The target is a DUF1748-domain-containing protein from Mucorineae.

Target sequence: MSKILHYTFDAILITTVLAGIKRSTGIQPATSKIESTTIRGYVDKYLGFGEWVFDMSVVYFSHSSYFTKNQNQRD

Starting binder: PPFSVTKVVVATLEILLKIAKKNPKKKKDIIDTLRVVLALLKIKKKLVEAELEELEEEGENEEEQEELEQEIEELEEAIKKIEEMIEELEKEPQ

Computed backbone of the complex, before any changes:
């Protein structure tokens, strides 16, 4: 059980890092070279999940920064 | 296992740090990447700490307990390194 949780979290970490590389450099895996439509579909979904995690995390950090700025302005 | 995903991730972020120093236009996206990865590693540390606590309650499998303790130390080191990377980018002039 614990090793499965570790591998699952590592997979999430890897796909999120790949999303960050894509956002910062534009470099991304060439999934169009995967001939199997089924395997390509799963790989695209996996990478898309990482982009979603990344984007939601950035939105979350932006929200927290916004609230902090408003409070500091009154001081 | 002797191989660590955490160490590979940190090495990758060090490369992004170098890119940010040379390319100020990419600095914000790279800081965002560092902050996201930092948050994920902090969550992973909490998950591993919870697993260690469960094993300690069982009182068995001391080899696995030692592995989790080493992983927590590795995560703490990585978190500190990433925090330093973020501070470095926020201090540097463009």
């Amino acid at each position: 059980m614990s090793k499965i949780l570790h591998y699952t979290f590592d997979a999430i970490l890897i796909t999120t890092v790949l999303a960050g590389i894509k956002r910062s450099t534009g470099i991304q895996p060439a999934t169009s070279k995967i001939e199997s439509t089924t395997i390509r579909g799963y790989v695209d979904k996996y990478l898309g999940f990482g982009e979603w995690v990344f984007d939601m995390s950035v939105v979350y950090f932006s929200h927290s920064s916004y609230f902090t700025k408003n409070q500091n302005q009154r001081d | 296992p002797p191989f660590s995903v955490t160490k590979v991730v940190v090495a990758t972020l060090e490369i992004l740090l170098k890119i940010a120093k040379k390319n100020p236009k990419k600095k914000k996206d790279i800081i965002d990447t560092l902050r996201v990865v930092l948050a994920l590693l902090k969550i992973k540390k909490k998950l591993v700490e919870a697993e260690l606590e469960e094993l300690e309650e069982e009182g068995e499998n001391e080899e696995e307990q030692e592995e989790l303790e080493q992983e927590i130390e590795e995560l703490e080191e990585a978190i500190k390194k990433i925090e330093e990377m973020i501070e470095e980018l926020e201090k540097e002039p463009q």

All structures and binding outcomes here are computed predictions, not measurements.

## Candidate 1

Is a binder with asparagine in place of Asp29 and phenylalanine in place of Leu40 expected to hold the target more tightly?

Seemingly not; its predicted grip stays similar. Asn29 adds hydrogen bonds to the target's Arg23 and Ser24, while Phe40 trades target Thr16 for Val53. Gains and losses may cancel. The starting binder remains the current lead, which only an improvement replaces.

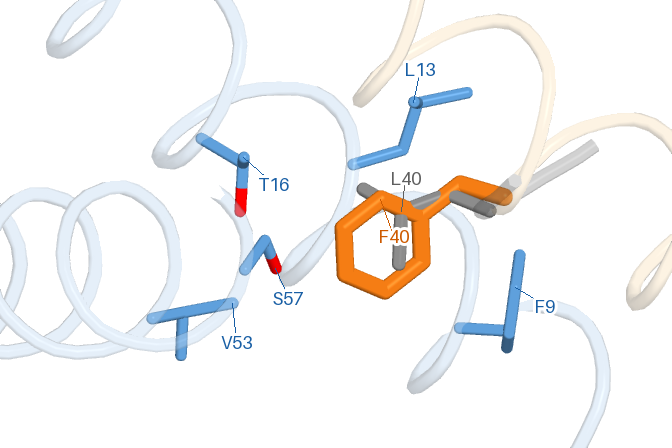
Phenylalanine (orange) in place of Leu40 (gray), with target Phe9, Leu13, Thr16 and Val53 (blue). Dashes in these pictures mark polar contacts in a single prediction; the discussion ignores those that don't recur across predictions.

## Candidate 2

Which is predicted to bind more tightly, the current lead or a candidate with isoleucine in place of Val5, histidine in place of Asp32 and glutamine in place of Glu64?

The current lead, by prediction. Ile5 keeps the same partners, position 64 stays off the interface, and His32 gains contacts, including a hydrogen bond to target Ser57. The contacts do not explain the decline.

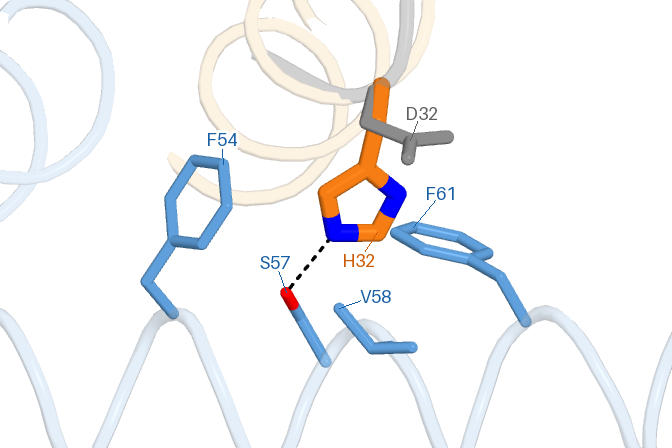
Histidine in place of Asp32, with target Phe54, Ser57, Val58 and Phe61.

## Candidate 3

How is the bound state affected by asparagine in place of Asp29, methionine in place of both Arg35 and Val37, and tyrosine in place of Lys44?

It is predicted to be stabilised, and this becomes the current lead. Where valine only grazed the target, Met37 rests against its Leu13, Thr16 and Val17. Tyr44 gives up a salt bridge to target Asp10 but adds His6 and Leu13. Met35 keeps target Phe61, and Asn29 hydrogen-bonds to the backbone of target Arg23. Better coverage of nonpolar surface probably helps, though no substitution can be credited alone.

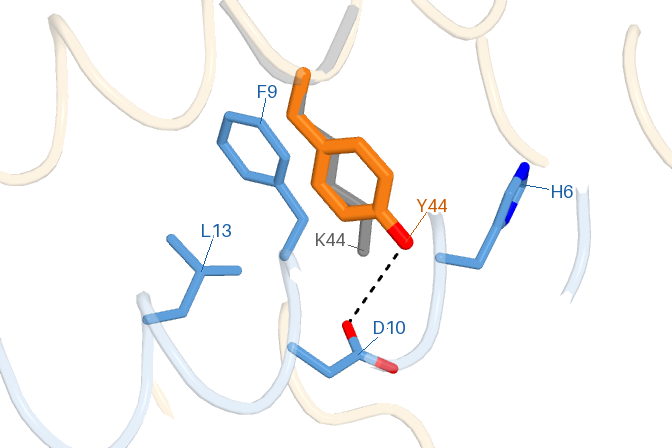
Tyrosine in place of Lys44, with target His6, Phe9, Asp10 and Leu13.

## Candidate 4

Are methionine in place of Thr33, isoleucine in place of Leu41 and tyrosine in place of Glu64 a help, a hindrance or neither?

A predicted hindrance. Methionine cannot make threonine's hydrogen bond to the backbone of target Gly20, and Ile41 draws back from target Leu13. Tyr64 only skims the target, probably too little to compensate.

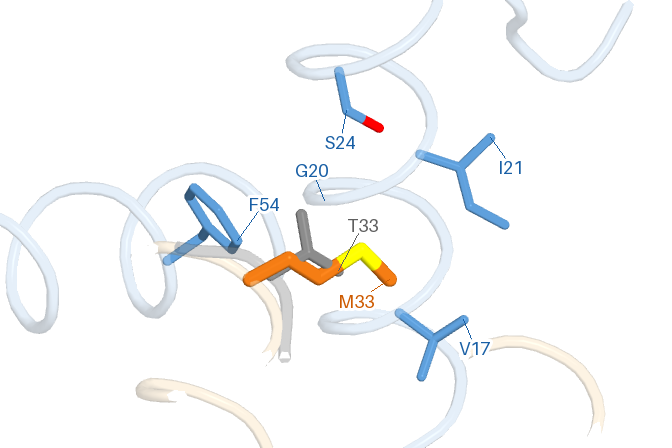
Methionine in place of Thr33, with target Val17, Gly20 and Phe54.

## Candidate 5

Which way does binding move with glutamine in place of Leu16, phenylalanine in place of both Met37 and Leu41, and lysine in place of Leu40?

Sharply downward in the prediction, which finds no reliable bound arrangement. The original residues cover a largely nonpolar stretch of the target from Ile12 to Ile21, where burying lysine's charge could be costly.

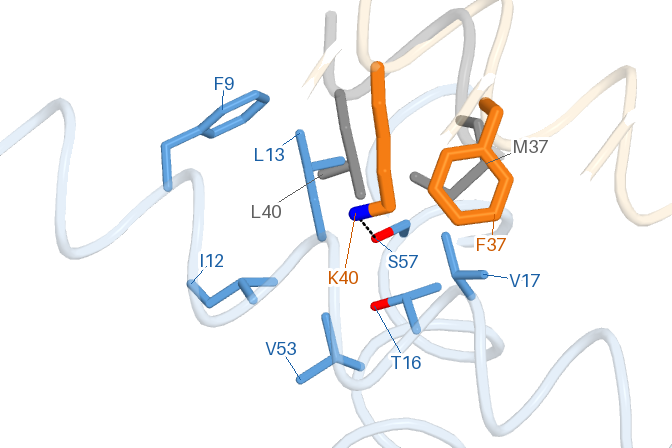
Lysine in place of Leu40 and phenylalanine in place of Met37, with target Ile12, Leu13, Thr16 and Val17.

## Candidate 6

What is the verdict on tryptophan in place of the binder's Leu13, valine in place of Leu47 and alanine in place of Leu68?

Strongly detrimental, as modelled. The shorter Val47 keeps target Phe9 but loses Leu5, while Trp13 and Ala68 find no lasting partner. Binder Val5 and Leu16 also lose contact, suggesting that the first helix shifts.

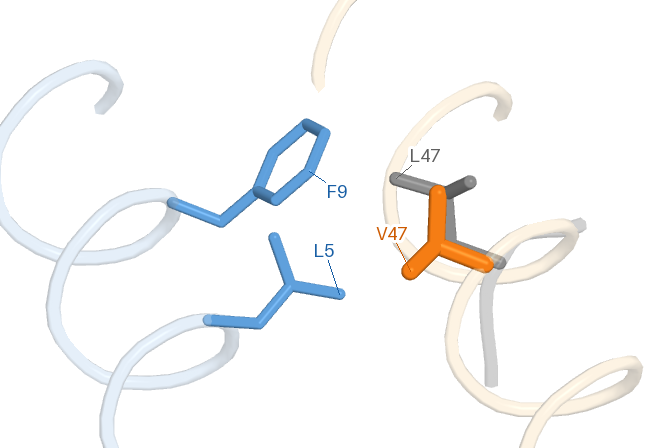
Valine in place of Leu47, with target Leu5 and Phe9.

## Candidate 7

Is the binder expected to hold on more tightly with proline in place of Ile43 and leucine in place of Glu92?

The prediction says yes, making this the current lead. Pro43 gives up target Phe9, as does binder Leu47, while binder Leu40 and Leu41 pick it up. Leu92 stays off the interface. Proline can bend a helix and may reposition its neighbours, but the contacts leave the gain largely unexplained.

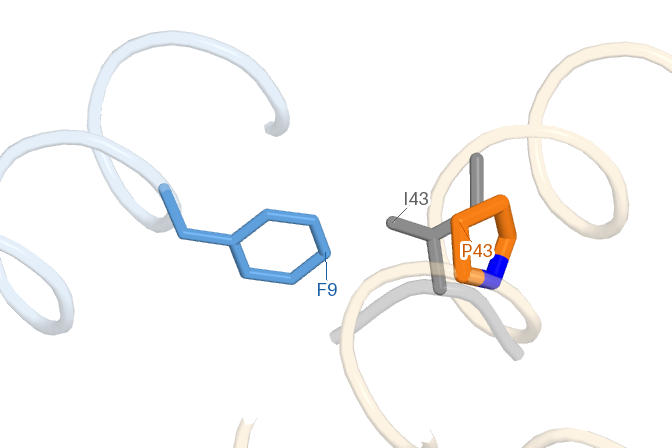
Proline in place of Ile43, with target Phe9.

## Candidate 8

Put isoleucine in place of Thr6, phenylalanine in place of Ala39 and aspartate in place of Asn61: is this candidate or the current lead expected to bind more tightly?

Neither; they are predicted to be about equivalent. Phe39 reaches beyond target Phe61 to Ser57 and Tyr60, while Ile6 remains marginal and Asp61 uninvolved. Broader contact need not bring improvement.

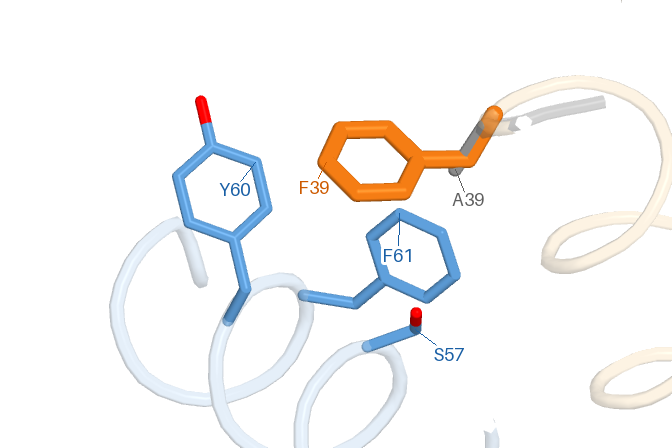
Phenylalanine in place of Ala39, with target Ser57, Tyr60 and Phe61.

## Candidate 9

What do serine in place of Thr6 and phenylalanine in place of Leu68 do to the bound state?

They greatly destabilise it in the model. Phe68 newly meets target His6, but Ser6 loses a faint touch on target Leu13, and binder Val9 leaves target Val17. Contacts shift both ways elsewhere, leaving the cause unclear.

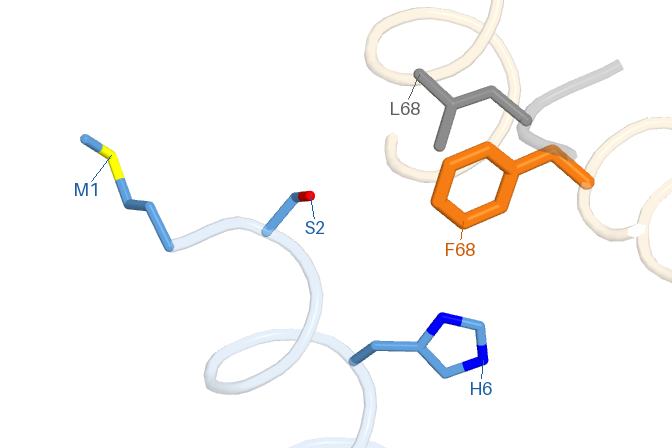
Phenylalanine in place of Leu68, with target Met1, Ser2 and His6.

## Candidate 10

Do arginine in place of Lys27, leucine in place of Asp32 and threonine in place of Val48 help or hinder?

They help predicted binding, and this becomes the current lead. Leu32 keeps target Val58, a nonpolar partner that plausibly suits leucine better than aspartate. Thr48 newly reaches target His6, while Arg27 stays off the interface. Binder Tyr44 also gains a hydrogen bond to target Asp10, so the credit may be shared.

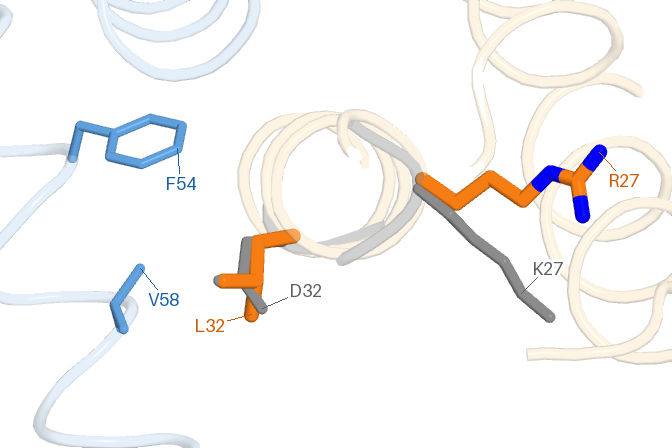
Leucine in place of Asp32 and arginine in place of Lys27, with target Phe54 and Val58.

## Candidate 11

In what direction do arginine in place of Leu16, histidine in place of Asn29 and tyrosine in place of Leu47 move binding?

Far downward, by prediction. Arg16 and Tyr47 keep their partners, but His29 loses the hydrogen bond to target Arg23's backbone. Binder Thr12, Ile30 and Thr33 also shed contacts, suggesting that this end of the interface loosens.

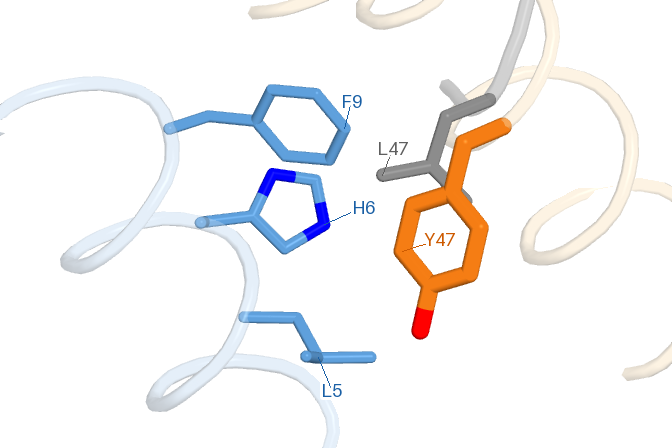
Tyrosine in place of Leu47, with target Leu5, His6 and Phe9.

## Candidate 12

What is the verdict on glutamine in place of Asn29 and tryptophan in place of Thr33?

Highly detrimental to computed binding. Gln29 loses the hydrogen bond to target Arg23, and Trp33 bonds to the target backbone at Thr16 instead of Gly20. Glycine allows a close approach, which a bulky ring may obstruct.

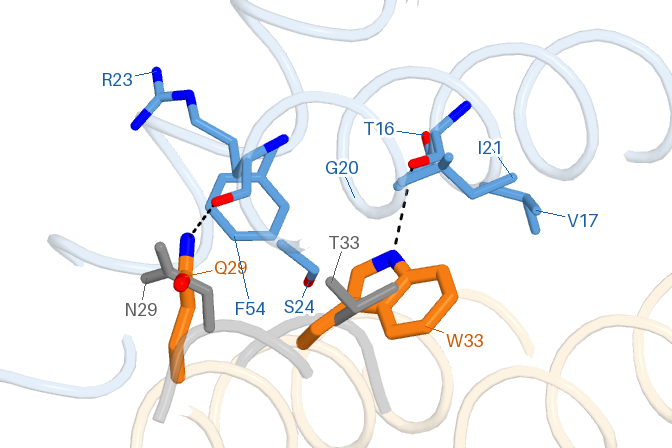
Tryptophan in place of Thr33 and glutamine in place of Asn29, with target Thr16, Gly20, Arg23 and Phe54.

## Candidate 13

Is the modelled grip tighter with histidine in place of the binder's Leu13 and methionine in place of Leu40?

Seemingly not; the predicted grip loosens greatly, and the binder cannot be placed with confidence. Leu40 lay against target Ile12, Leu13 and Thr16, a fit methionine may not reproduce. Binder Leu13 only brushed target Val17, so histidine might instead disturb the binder's fold.

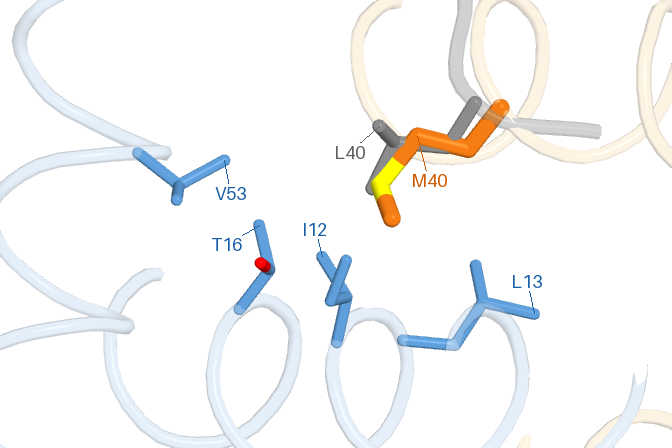
Methionine in place of Leu40, with target Ile12, Leu13, Thr16 and Val53.

## Candidate 14

Which is expected to hold tighter, the current lead or a candidate with tyrosine in place of Ile30, tryptophan in place of Thr33 and serine in place of Met35?

The current lead, by a wide predicted margin. Ser35 keeps target Phe61, but Tyr30 nearly loses target Ser24. The hydrogen bonds to target Gly20 and Arg23 again disappear, consistent with crowding by Trp33.

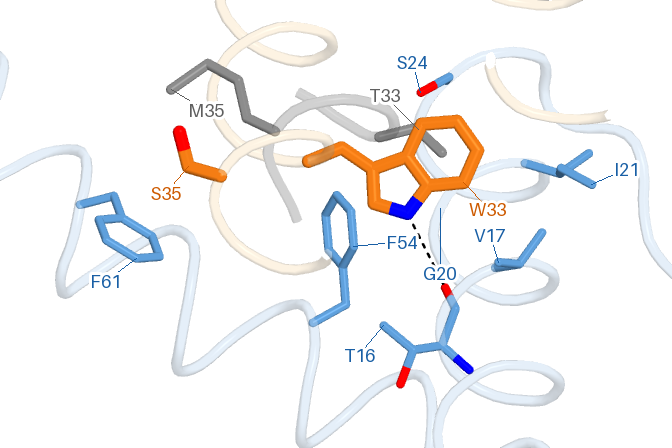
Tryptophan in place of Thr33 and serine in place of Met35, with target Thr16, Gly20, Phe54 and Phe61.

## Candidate 15

How does the bound state respond to alanine in place of Val9 and asparagine in place of Pro43?

It is heavily destabilised in the prediction. Ala9 loses light contact with target Leu13 and Val17, while Asn43, like proline, hardly reaches target Phe9. These small changes do not explain so large a decline.

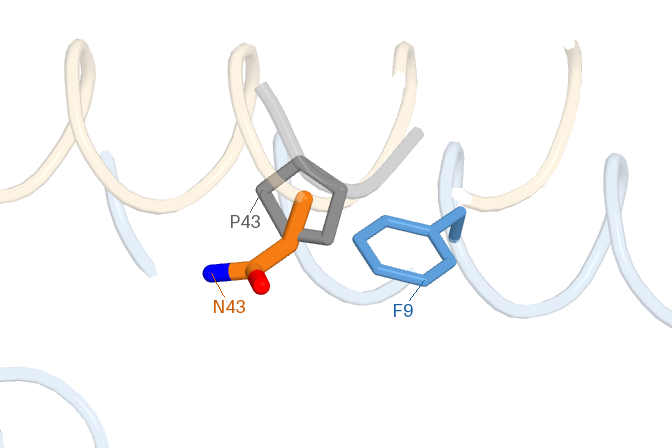
Asparagine in place of Pro43, with target Phe9.

## Candidate 16

Are asparagine in place of Thr6, tyrosine in place of Ala39 and threonine in place of Glu51 a help or a hindrance?

A major predicted hindrance, leaving no dependable model of the complex. Thr6 and Ala39 were peripheral, but Glu51 hydrogen-bonded to target Ser2 and His6, which threonine may be too short to reach.

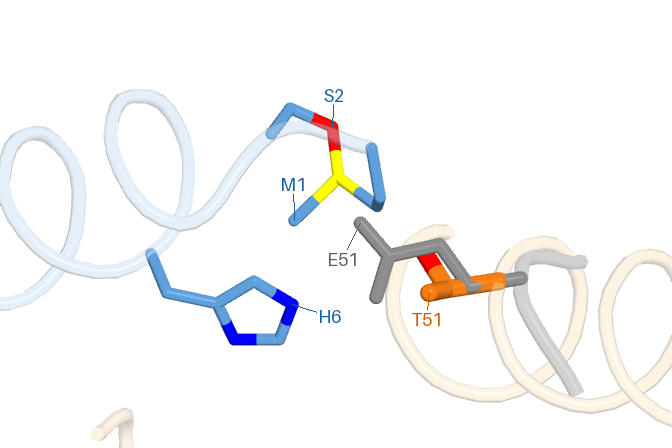
Threonine in place of Glu51, laid onto the current lead's pose, with target Met1, Ser2 and His6.

## Candidate 17

Where does binding go with histidine in place of Asn29 and phenylalanine in place of Leu40?

Steeply downward, as computed, with the binder's placement uncertain. Asn29's hydrogen bond to target Arg23 and Leu40's fit against target Ile12, Leu13 and Thr16 are both at stake. Histidine is perhaps the likelier cause, since candidate 1 tolerates Phe40, albeit in a different background.

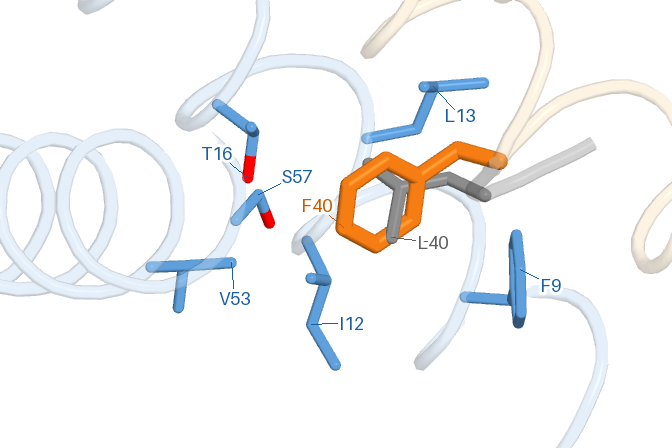
Phenylalanine in place of Leu40, with target Phe9, Ile12, Leu13 and Thr16.

## What this target wants

Candidate 10 is the best overall and is predicted to bind far better than the starting design. It carries the substitutions of candidates 3, 7 and 10.

Final binder: PPFSVTKVVVATLEILLKIAKKNPKKRKNIILTLMVMLALLKPYKKLTEAELEELEEEGENEEEQEELEQEIEELEEAIKKIEEMIEELEKLPQ

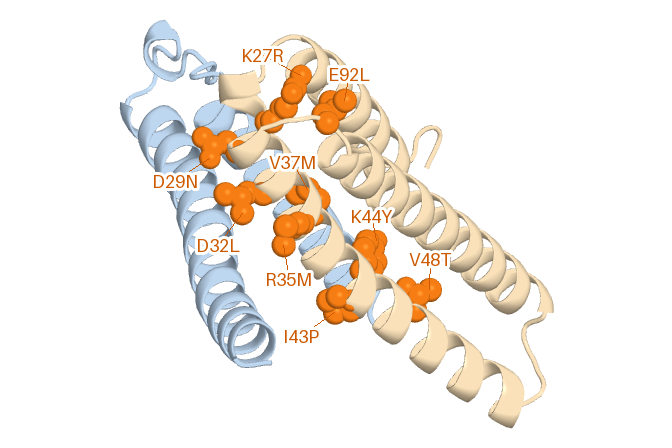
The final complex, with the target pale blue, the binder pale orange and side chains that differ from the start as orange spheres.

The predictions favor an interface carried mainly by the binder's second helix, with a nonpolar centre. Met37, Leu40 and Leu41 gather around target Leu13, and Leu47 covers target Leu5 and Phe9. Binder Leu32, Met35 and Val36 meet the target patch containing Phe54, Val58 and Phe61. From the first helix, Val5 meets target Ile14, while Thr12 and Leu16 meet target Ile21.

They also favor polar groups with suitable reach: binder Asn29 and a compact Thr33 for the target backbone at Arg23 and Gly20, an aromatic Tyr44 that covers target Phe9 while hydrogen-bonding to Asp10, and Glu51 and Glu71 for target His6. Binder Val9 and Pro43 seem worth keeping despite scant contact.

The predictions disfavor candidates with bulk at binder position 33, histidine or glutamine at 29, charge at 40, or shorter side chains at 47 and 51. Because every candidate combines substitutions, each preference remains an inference.